Mutations in a minibinder against an ImmA/IrrE family metallo-endopeptidase

The target is an ImmA/IrrE family metallo-endopeptidase from Candidatus Saccharibacteria, possibly a single domain of the protein: MTKEDFKRIEQKASKVLSDNYIIEPFVNVFDIANGEGISIEYRKMPQGNTDVSGFFDSTTRTIYVNVDNSIARRTYTVAHELGHYFLEHKPDEYGLYRRNNSYDEIKEQKEKEADCFAANLLMPENMIRKELREYPFLKSSIQLLADRFGVSPSAMAYRLMNLRIIKR

The starting binder has 64 residues: SSDEEENFEEYFEQFKGMDEEEILEVLKEYFGEEDGEEFFEDFVDAFGEDALEVIIEILVDIFS

In silico complex, binder last:
């Protein structure tokens, strides 16, 4: 992803937050989906090598979420699928397999874009920096910061690395 | 040298000597078994063979 791609996706996530009047953690992605007329349904997924966390069905406007995942994982899954929705990704760009190299590269790019959107939606830089200014001890207590934003410790650690708040 | 640089180097040398299983156990102890395993798996997925070094740097930041 280019710098322009990161900025475009950050701005898109920021607009979604602004449109929903969200200025403080935690970001309730279930309310955001509901405001777009998108249903969220929980399903027990088959056991196997491919753990499916969820997917967005644009035909029924429904995000399906693996019920066996943690609340933090389900929250991230909804944010990720909202990324496909808000970034206007088409199902064949991240769903159907076509046998050529450009398909694999497009799918990888769209998944990276959806992850970038989810991170910016759930863990906005301005909200993180505000929390750390008000509560400096949270920088050394990633678990508490993650709880505040409703995300996993790994997601928060990865975010802080990308924001260069902790060393890489 | 500053106290921060000395503290960082001490933790880094401590964790650098650990293998994957030892680092996984540190993650489990700090975050709990489920979140610790998830942390490890997520960083392996993101960084491949570089994952251990990246995790060590994060642990040093947490403990320093």
């Amino acid at each position: 992803m280019t710098k322009e791609d990161f900025k475009r996706i950050e701005q898109k996530a920021s607009k979604v937050l602004s449109d929903n009047y969200i200025i403080e953690p935690f970001v309730n992605v279930f309310d955001i989906a509901n405001g777009e007329g998108i249903s969220i349904e929980y399903r027990k997924m088959p056991q196997g090598n491919t753990d499916v966390s969820g997917f967005f069905d644009s035909t029924t406007r429904t995000i399906y979420v693996n019920v066996d995942n943690s609340i933090a994982r389900r929250t991230y899954t909804v944010a990720h699928e909202l990324g496909h929705y808000f970034l206007e990704h088409k199902p064949d760009e991240y769903g159907l397999y076509r046998r050529n190299n450009s398909y694999d590269e497009i799918k990888e790019q769209k998944e990276k874009e959806a992850d970038c959107f989810a991170a910016n939606l759930l863990m906005p830089e301005n909200m993180i920096r505000k929390e750390l200014r008000e509560y400096p001890f949270l920088k050394s207590s990633i678990q508490l910061l993650a709880d505040r934003f409703g995300v996993s410790p790994s997601a928060m650690a990865y975010r802080l690395m990308n924001l260069r708040i902790i060393k890489r | 040298s500053s106290d921060e640089e000395e503290n960082f180097e001490e933790y880094f040398e401590q964790f650098k000597g650990m293998d994957e299983e030892e680092i996984l156990e540190v993650l489990k102890e700090y975050f709990g078994e489920e979140d610790g395993e998830e942390f490890f798996e997520d960083f392996v997925d993101a960084f491949g063979e570089d994952a251990l070094e990246v995790i060590i740097e994060i642990l040093v930041d947490i403990f320093s």

The site centres on a target helix bearing Pro153, Ser154, Ala157, Tyr158 and Met161, flanked by Arg73, Ile142 and a terminal loop containing Ile166. The binder meets it with helices 3 and 4 and with Phe31 of helix 2. Residues numbered above 64 always belong to the target, and the rest to the binder. All structures and binding outcomes here are computer predictions, not measurements. Each trial is compared with the current lead, initially the starting binder.

Trial 1. F31Y, E57D and D61S together are predicted to impair binding. In the starting binder, Phe31 rests on the target's Pro153, Glu57 grazes Arg168, and Asp61 lies against Ile166 while hydrogen bonding to the Lys167 backbone. The variant cannot be placed reliably, so its contacts offer no way to divide the blame, and it is dropped.

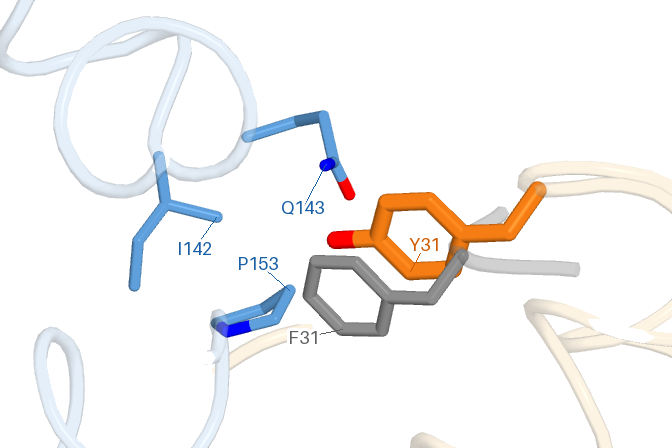
F31Y beside the target's Ile142, Gln143 and Pro153, with the old side chain in gray, the new one in orange and target residues in blue. These views use one predicted model apiece and draw its polar contacts as dashes; the text goes by what most predictions agree on, which may be fewer bonds.

Trial 2. With D61Y, predicted affinity increases greatly. The helix 4 aspartate touched Ile166 and bonded to the Lys167 backbone. Tyrosine keeps Ile166, extends over Ile142 and Lys139, and hydrogen bonds to the Lys139 backbone instead. A broad ring probably suits this largely nonpolar patch better than a short, charged side chain, even though binder Phe47 loses contact with Met161. The variant becomes the current lead.

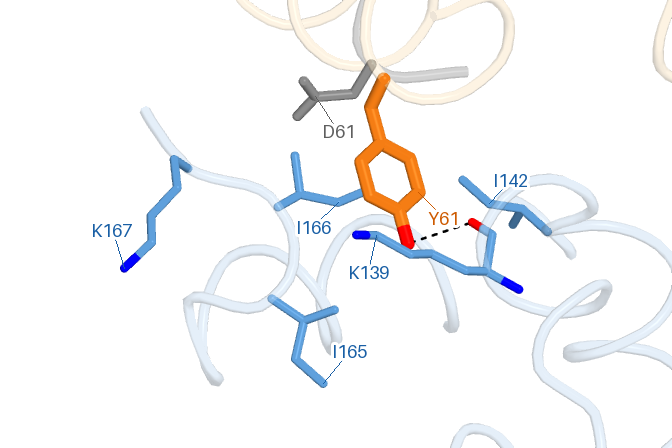
D61Y with the target's Lys139, Ile142, Ile166 and Lys167.

Trial 3. F31Y alone is predicted to bind far worse. Phe31 sits against the target's Gln143 and Pro153, and with tyrosine the complex has no dependable arrangement. The only addition is a hydroxyl, which may be costly to bury at this spot. Phe31 stays.

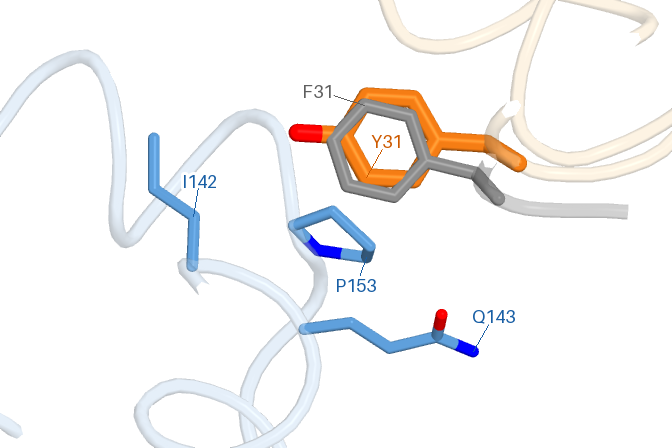
F31Y with the target's Ile142, Gln143 and Pro153.

Trial 4. The combination of D45N, A46I and E57D is expected to help. On helix 3, Ala46 had no lasting contact, whereas isoleucine reaches the target's Tyr158. Position 45 stays clear of the target, and Asp57 preserves the salt bridge that Glu57 made with Arg168. The added nonpolar contact is a plausible cause, but it is not tested separately. All three mutations enter the current lead.

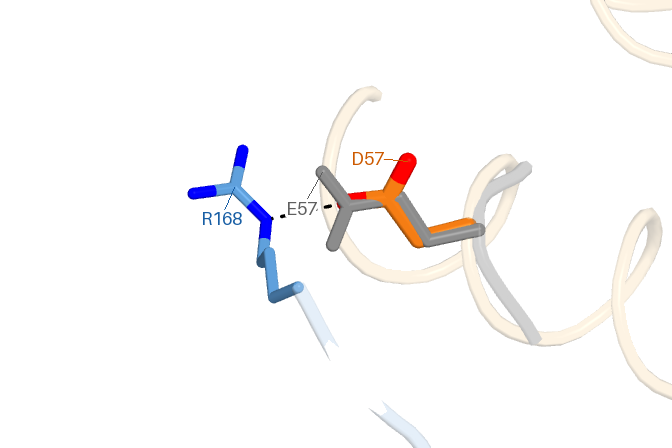
E57D with the target's Arg168.

Trial 5. V54A sends computed binding up. Valine on helix 4 lay against the target's Met161 and Arg168, while alanine only brushes Met161, and binder Phe47 regains its contact with that methionine. The smaller side chain may leave room for the neighbouring ring to settle onto the target. Ala54 is carried forward.

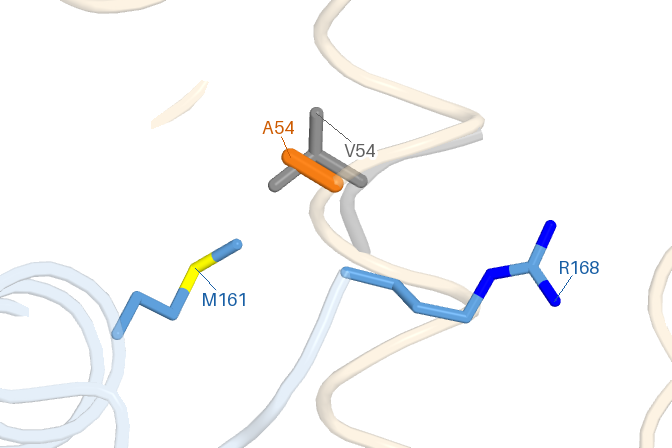
V54A with the target's Met161 and Arg168.

Trial 6. When F8W, Y30H, F31Y and D42Q are combined, predicted affinity decreases. Gln42 still touches the target's Ser154 but lacks the aspartate's hydrogen bond to it and salt bridge with Arg73. Binder Glu38 also leaves Arg73, bonding to Ser154 instead. Tyr31 lies on Gln143 and Pro153, His30 loses a faint contact with Ser140 and Ser141, and position 8 stays off the interface. Both the unpaired arginine and Tyr31 could contribute, and the current lead stands.

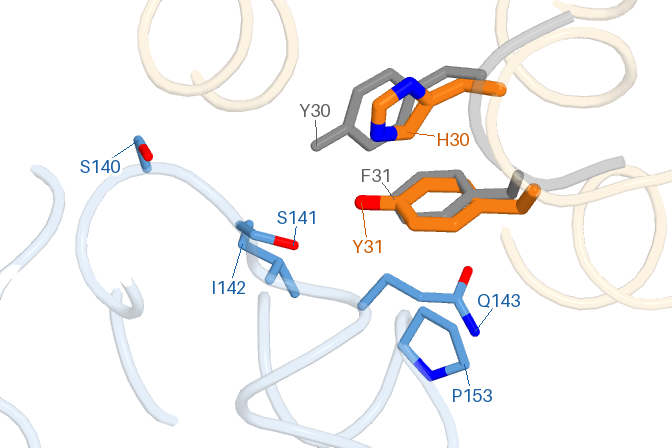
F31Y and Y30H with the target's Ser140, Ser141, Gln143 and Pro153.

Trial 7. F39E, F47Y and I62L are predicted to impair binding severely. Phe39 covered the target's Pro153, Ser154 and Ala157, whereas glutamate gives up Ala157 and hydrogen bonds to Ser154. Tyr47 keeps Tyr158 but loses Met161, and Leu62 only skims Ile142 and Lys139. The binder shifts, breaking the links from Glu38 to Arg73 and from Asp42 to Ser154. New contacts, including Ile46 with Tyr76, apparently cannot compensate for a charge replacing a central ring and the accompanying changes. The variant is discarded.

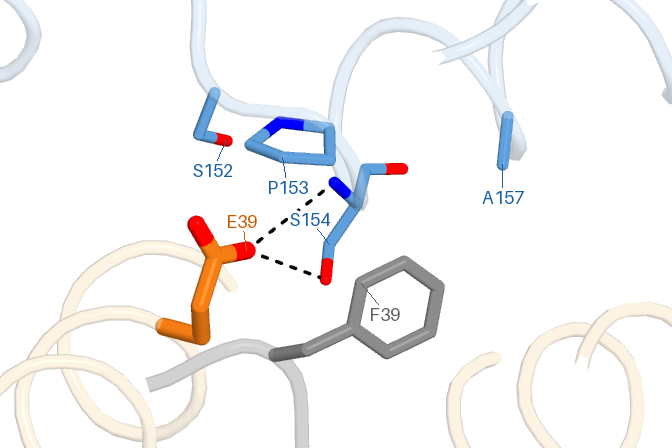
F39E with the target's Pro153, Ser154 and Ala157.

Trial 8. With E38F, F39S and F47R, computed binding goes down sharply. The set removes the acid of one salt bridge with the target's Arg73, the ring over Pro153 and Ala157, and the ring against Tyr158 and Met161. No credible binding position emerges. Putting polar side chains over this nonpolar surface is a likely cause, and none of the mutations is kept.

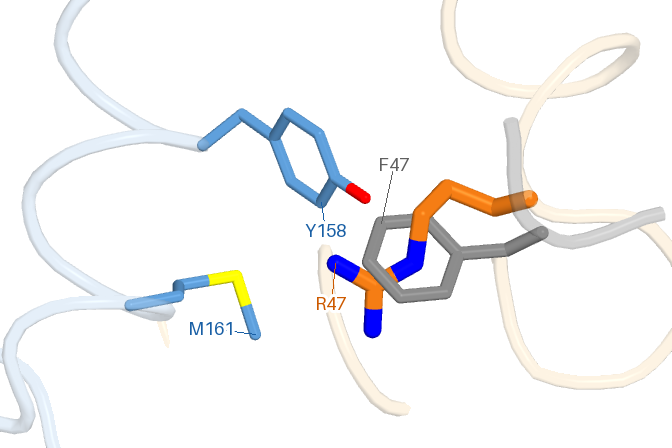
F47R with the target's Tyr158 and Met161, the variant overlaid on the earlier design's pose.

Trial 9. The variant carrying F31Y, D35N, E38D and I62R is predicted to bind much worse. Tyr31 contacts the target's Gln143 and Pro153, and Asn35 now leans on Pro153. Asp38 no longer pairs with Arg73, Arg62 trades contact with Ile142 for a light touch on Ser140, and binder Phe43 leaves Tyr158. F31Y is a suspect given trial 3, although its ring still finds a place here. The current lead is unchanged.

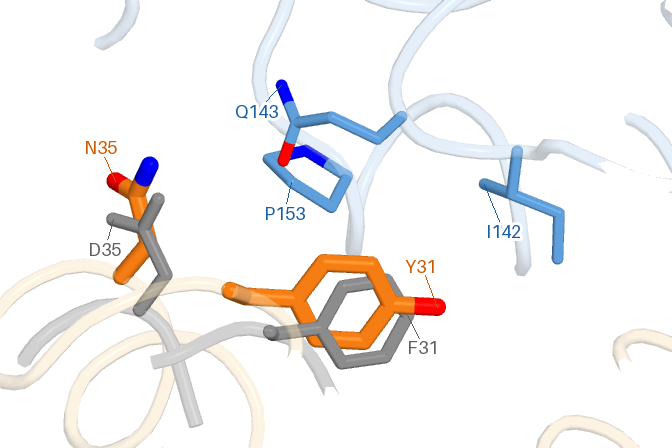
F31Y and D35N with the target's Ile142, Gln143 and Pro153.

Trial 10. F31I, D42M, I46A and D57E together are expected to hurt considerably. They replace the ring on the target's Pro153, remove the carboxylate serving Arg73 and Ser154, shorten the side chain on Tyr158 and lengthen the acid beside Arg168. The variant's placement is too uncertain to say which change matters most, and it is set aside.

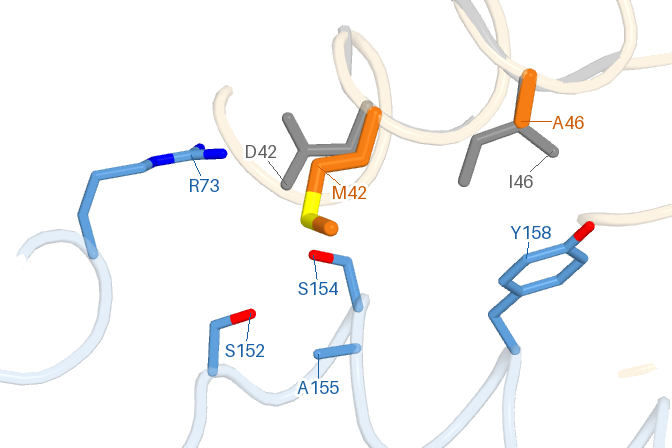
D42M and I46A with the target's Arg73, Ser154 and Tyr158, the variant superimposed on the earlier design's pose.

Trial 11. I62T leaves predicted affinity about the same. Isoleucine, near the end of helix 4, rested on the target's Ile142, while threonine only brushes Ile142 and Ser140. Binder Phe43 also loses Tyr158. Neither lost contact seems essential, but without a gain the mutation is not adopted.

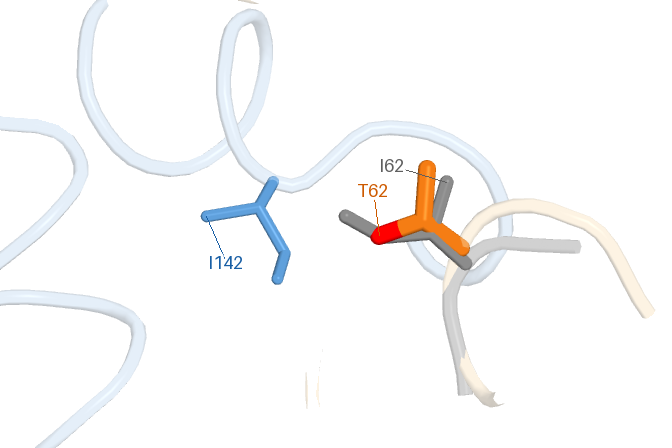
I62T with the target's Ile142.

Trial 12. After E38D, computed binding is essentially unchanged. The shorter acid loses the salt bridge with the target's Arg73 and makes no lasting contact in its place. That bridge appears dispensable, perhaps because binder Asp42 already pairs with the same arginine. The current lead keeps Glu38.

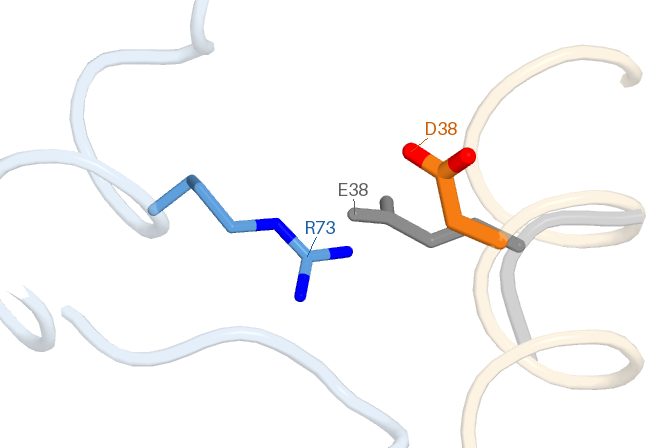
E38D with the target's Arg73.

Trial 13. Y61F is predicted to make little difference to binding. Phenylalanine cannot hydrogen bond to the target's Lys139 backbone, yet it still covers Lys139, Ile142 and Ile166, and binder Phe47 picks up Arg168. This suggests that the large gain in trial 2 comes mainly from the ring rather than its hydroxyl. Tyr61 remains.

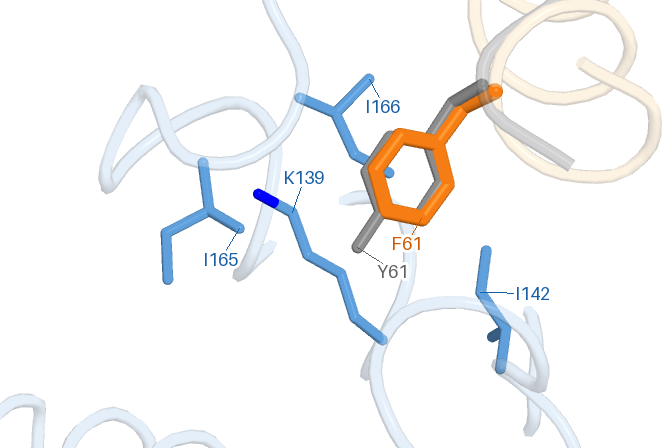
Y61F with the target's Lys139, Ile142, Ile165 and Ile166.

Trial 14. K28I, Y30V, I58V and I62T together are predicted to improve binding. Val58 retains the target's Ala157 and Ile166 but releases Met161, and Thr62 loosens the contact with Ile142. Val30 grazes Gln143 instead of Ser140 and Ser141, while position 28 stays away from the target. Elsewhere, binder Phe31 gains Ile142, Asp35 gains Pro153 and Phe47 gains Arg168, as Phe43 leaves Tyr158. Smaller side chains may let their neighbours fit more closely, but no single mutation can be credited, and I62T alone was neutral. All four join the current lead.

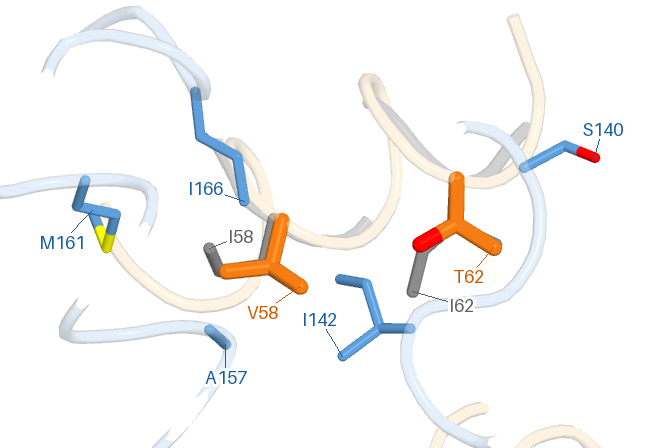
I58V and I62T with the target's Ser140, Ile142, Ala157, Met161 and Ile166.

Trial 15. With F39L, F43D and D57E, predicted affinity decreases steeply. Phe39 and Phe43 together covered the target helix from Pro153 to Met161, and Asp57 paired with Arg168. The variant has no trustworthy bound position. Glutamate at 57 formed that salt bridge in an earlier lead, so shrinking one ring and replacing the other with a charge is the likelier cause. The set is rejected.

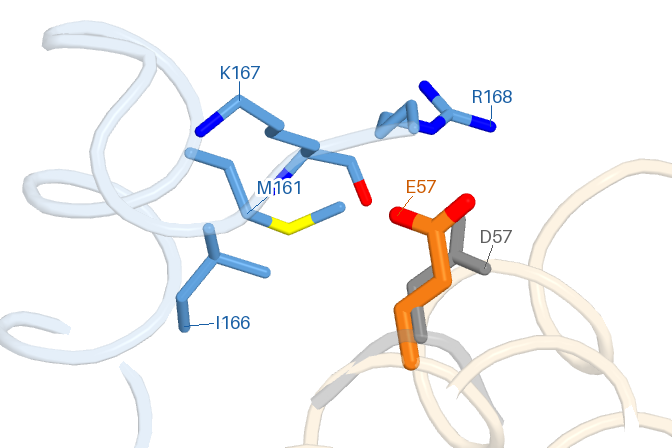
D57E with the target's Met161, Ile166, Lys167 and Arg168, the variant overlaid on the earlier design's pose.

Trial 16. S64A has no appreciable effect on computed binding. Neither serine nor alanine at the binder's last position holds a contact with the target, which fits the neutral result. Ser64 is retained.

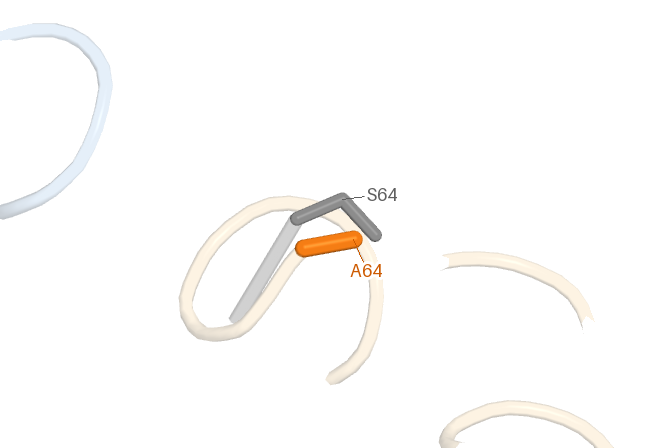
S64A, with no target residue near enough to be drawn.

Trial 17. D35N, D42E, I46S and V58A in combination are predicted to bind far worse. They alter the residue on the target's Pro153, lengthen the acid linking Arg73 and Ser154, and trim the side chains on Tyr158 and on Ala157 and Ile166. No reliable complex results. Lost nonpolar cover and a misplaced carboxylate are both possible causes, and the current lead is kept.

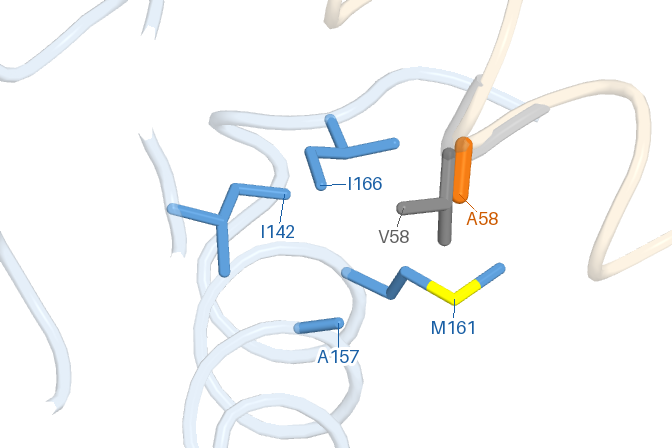
V58A with the target's Ile142, Ala157, Met161 and Ile166, the variant superimposed on the earlier design's pose.

The best design overall comes from trial 14 and carries K28I, Y30V, D45N, A46I, V54A, E57D, I58V, D61Y and I62T. Its interface is modelled with confidence, and it is predicted to bind far better than the starting binder.

Its sequence is: SSDEEENFEEYFEQFKGMDEEEILEVLIEVFGEEDGEEFFEDFVNIFGEDALEAIIDVLVYTFS

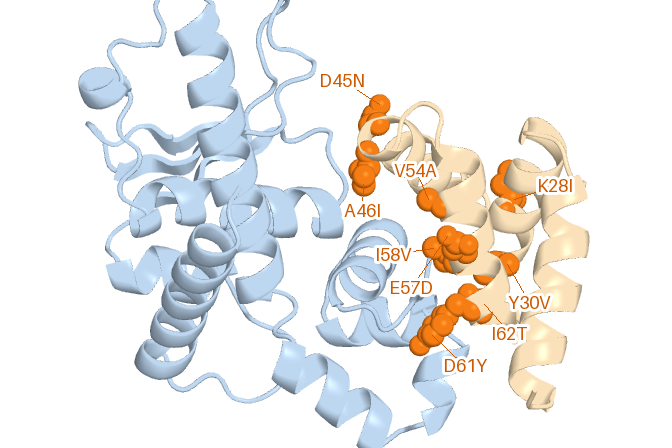
The final complex, with the target in pale blue, the binder in pale orange and side chains that differ from the start as orange spheres.

For this target, the predictions favor broad aromatic cover of the nonpolar surface. The clearest evidence is for tyrosine or phenylalanine at binder position 61, over the target's Lys139, Ile142 and Ile166, and for phenylalanine rather than tyrosine at 31, beside Pro153. Phe39, Phe43 and Phe47 line the target helix from Pro153 to Met161, with Ile46 on Tyr158, although these positions were only changed in groups. Between the rings, alanine is favored over valine at 54, and valine fits at 58.

At the polar edges, the favored designs keep Asp42 against the target's Arg73 and Ser154, and an acid at 57 against Arg168. Position 38 tolerates aspartate, 62 threonine and 64 alanine. The predictions argue against a hydroxyl on the ring at 31 and, less directly, against replacing Asp42 or putting charged or small polar side chains at 39, 43 and 47.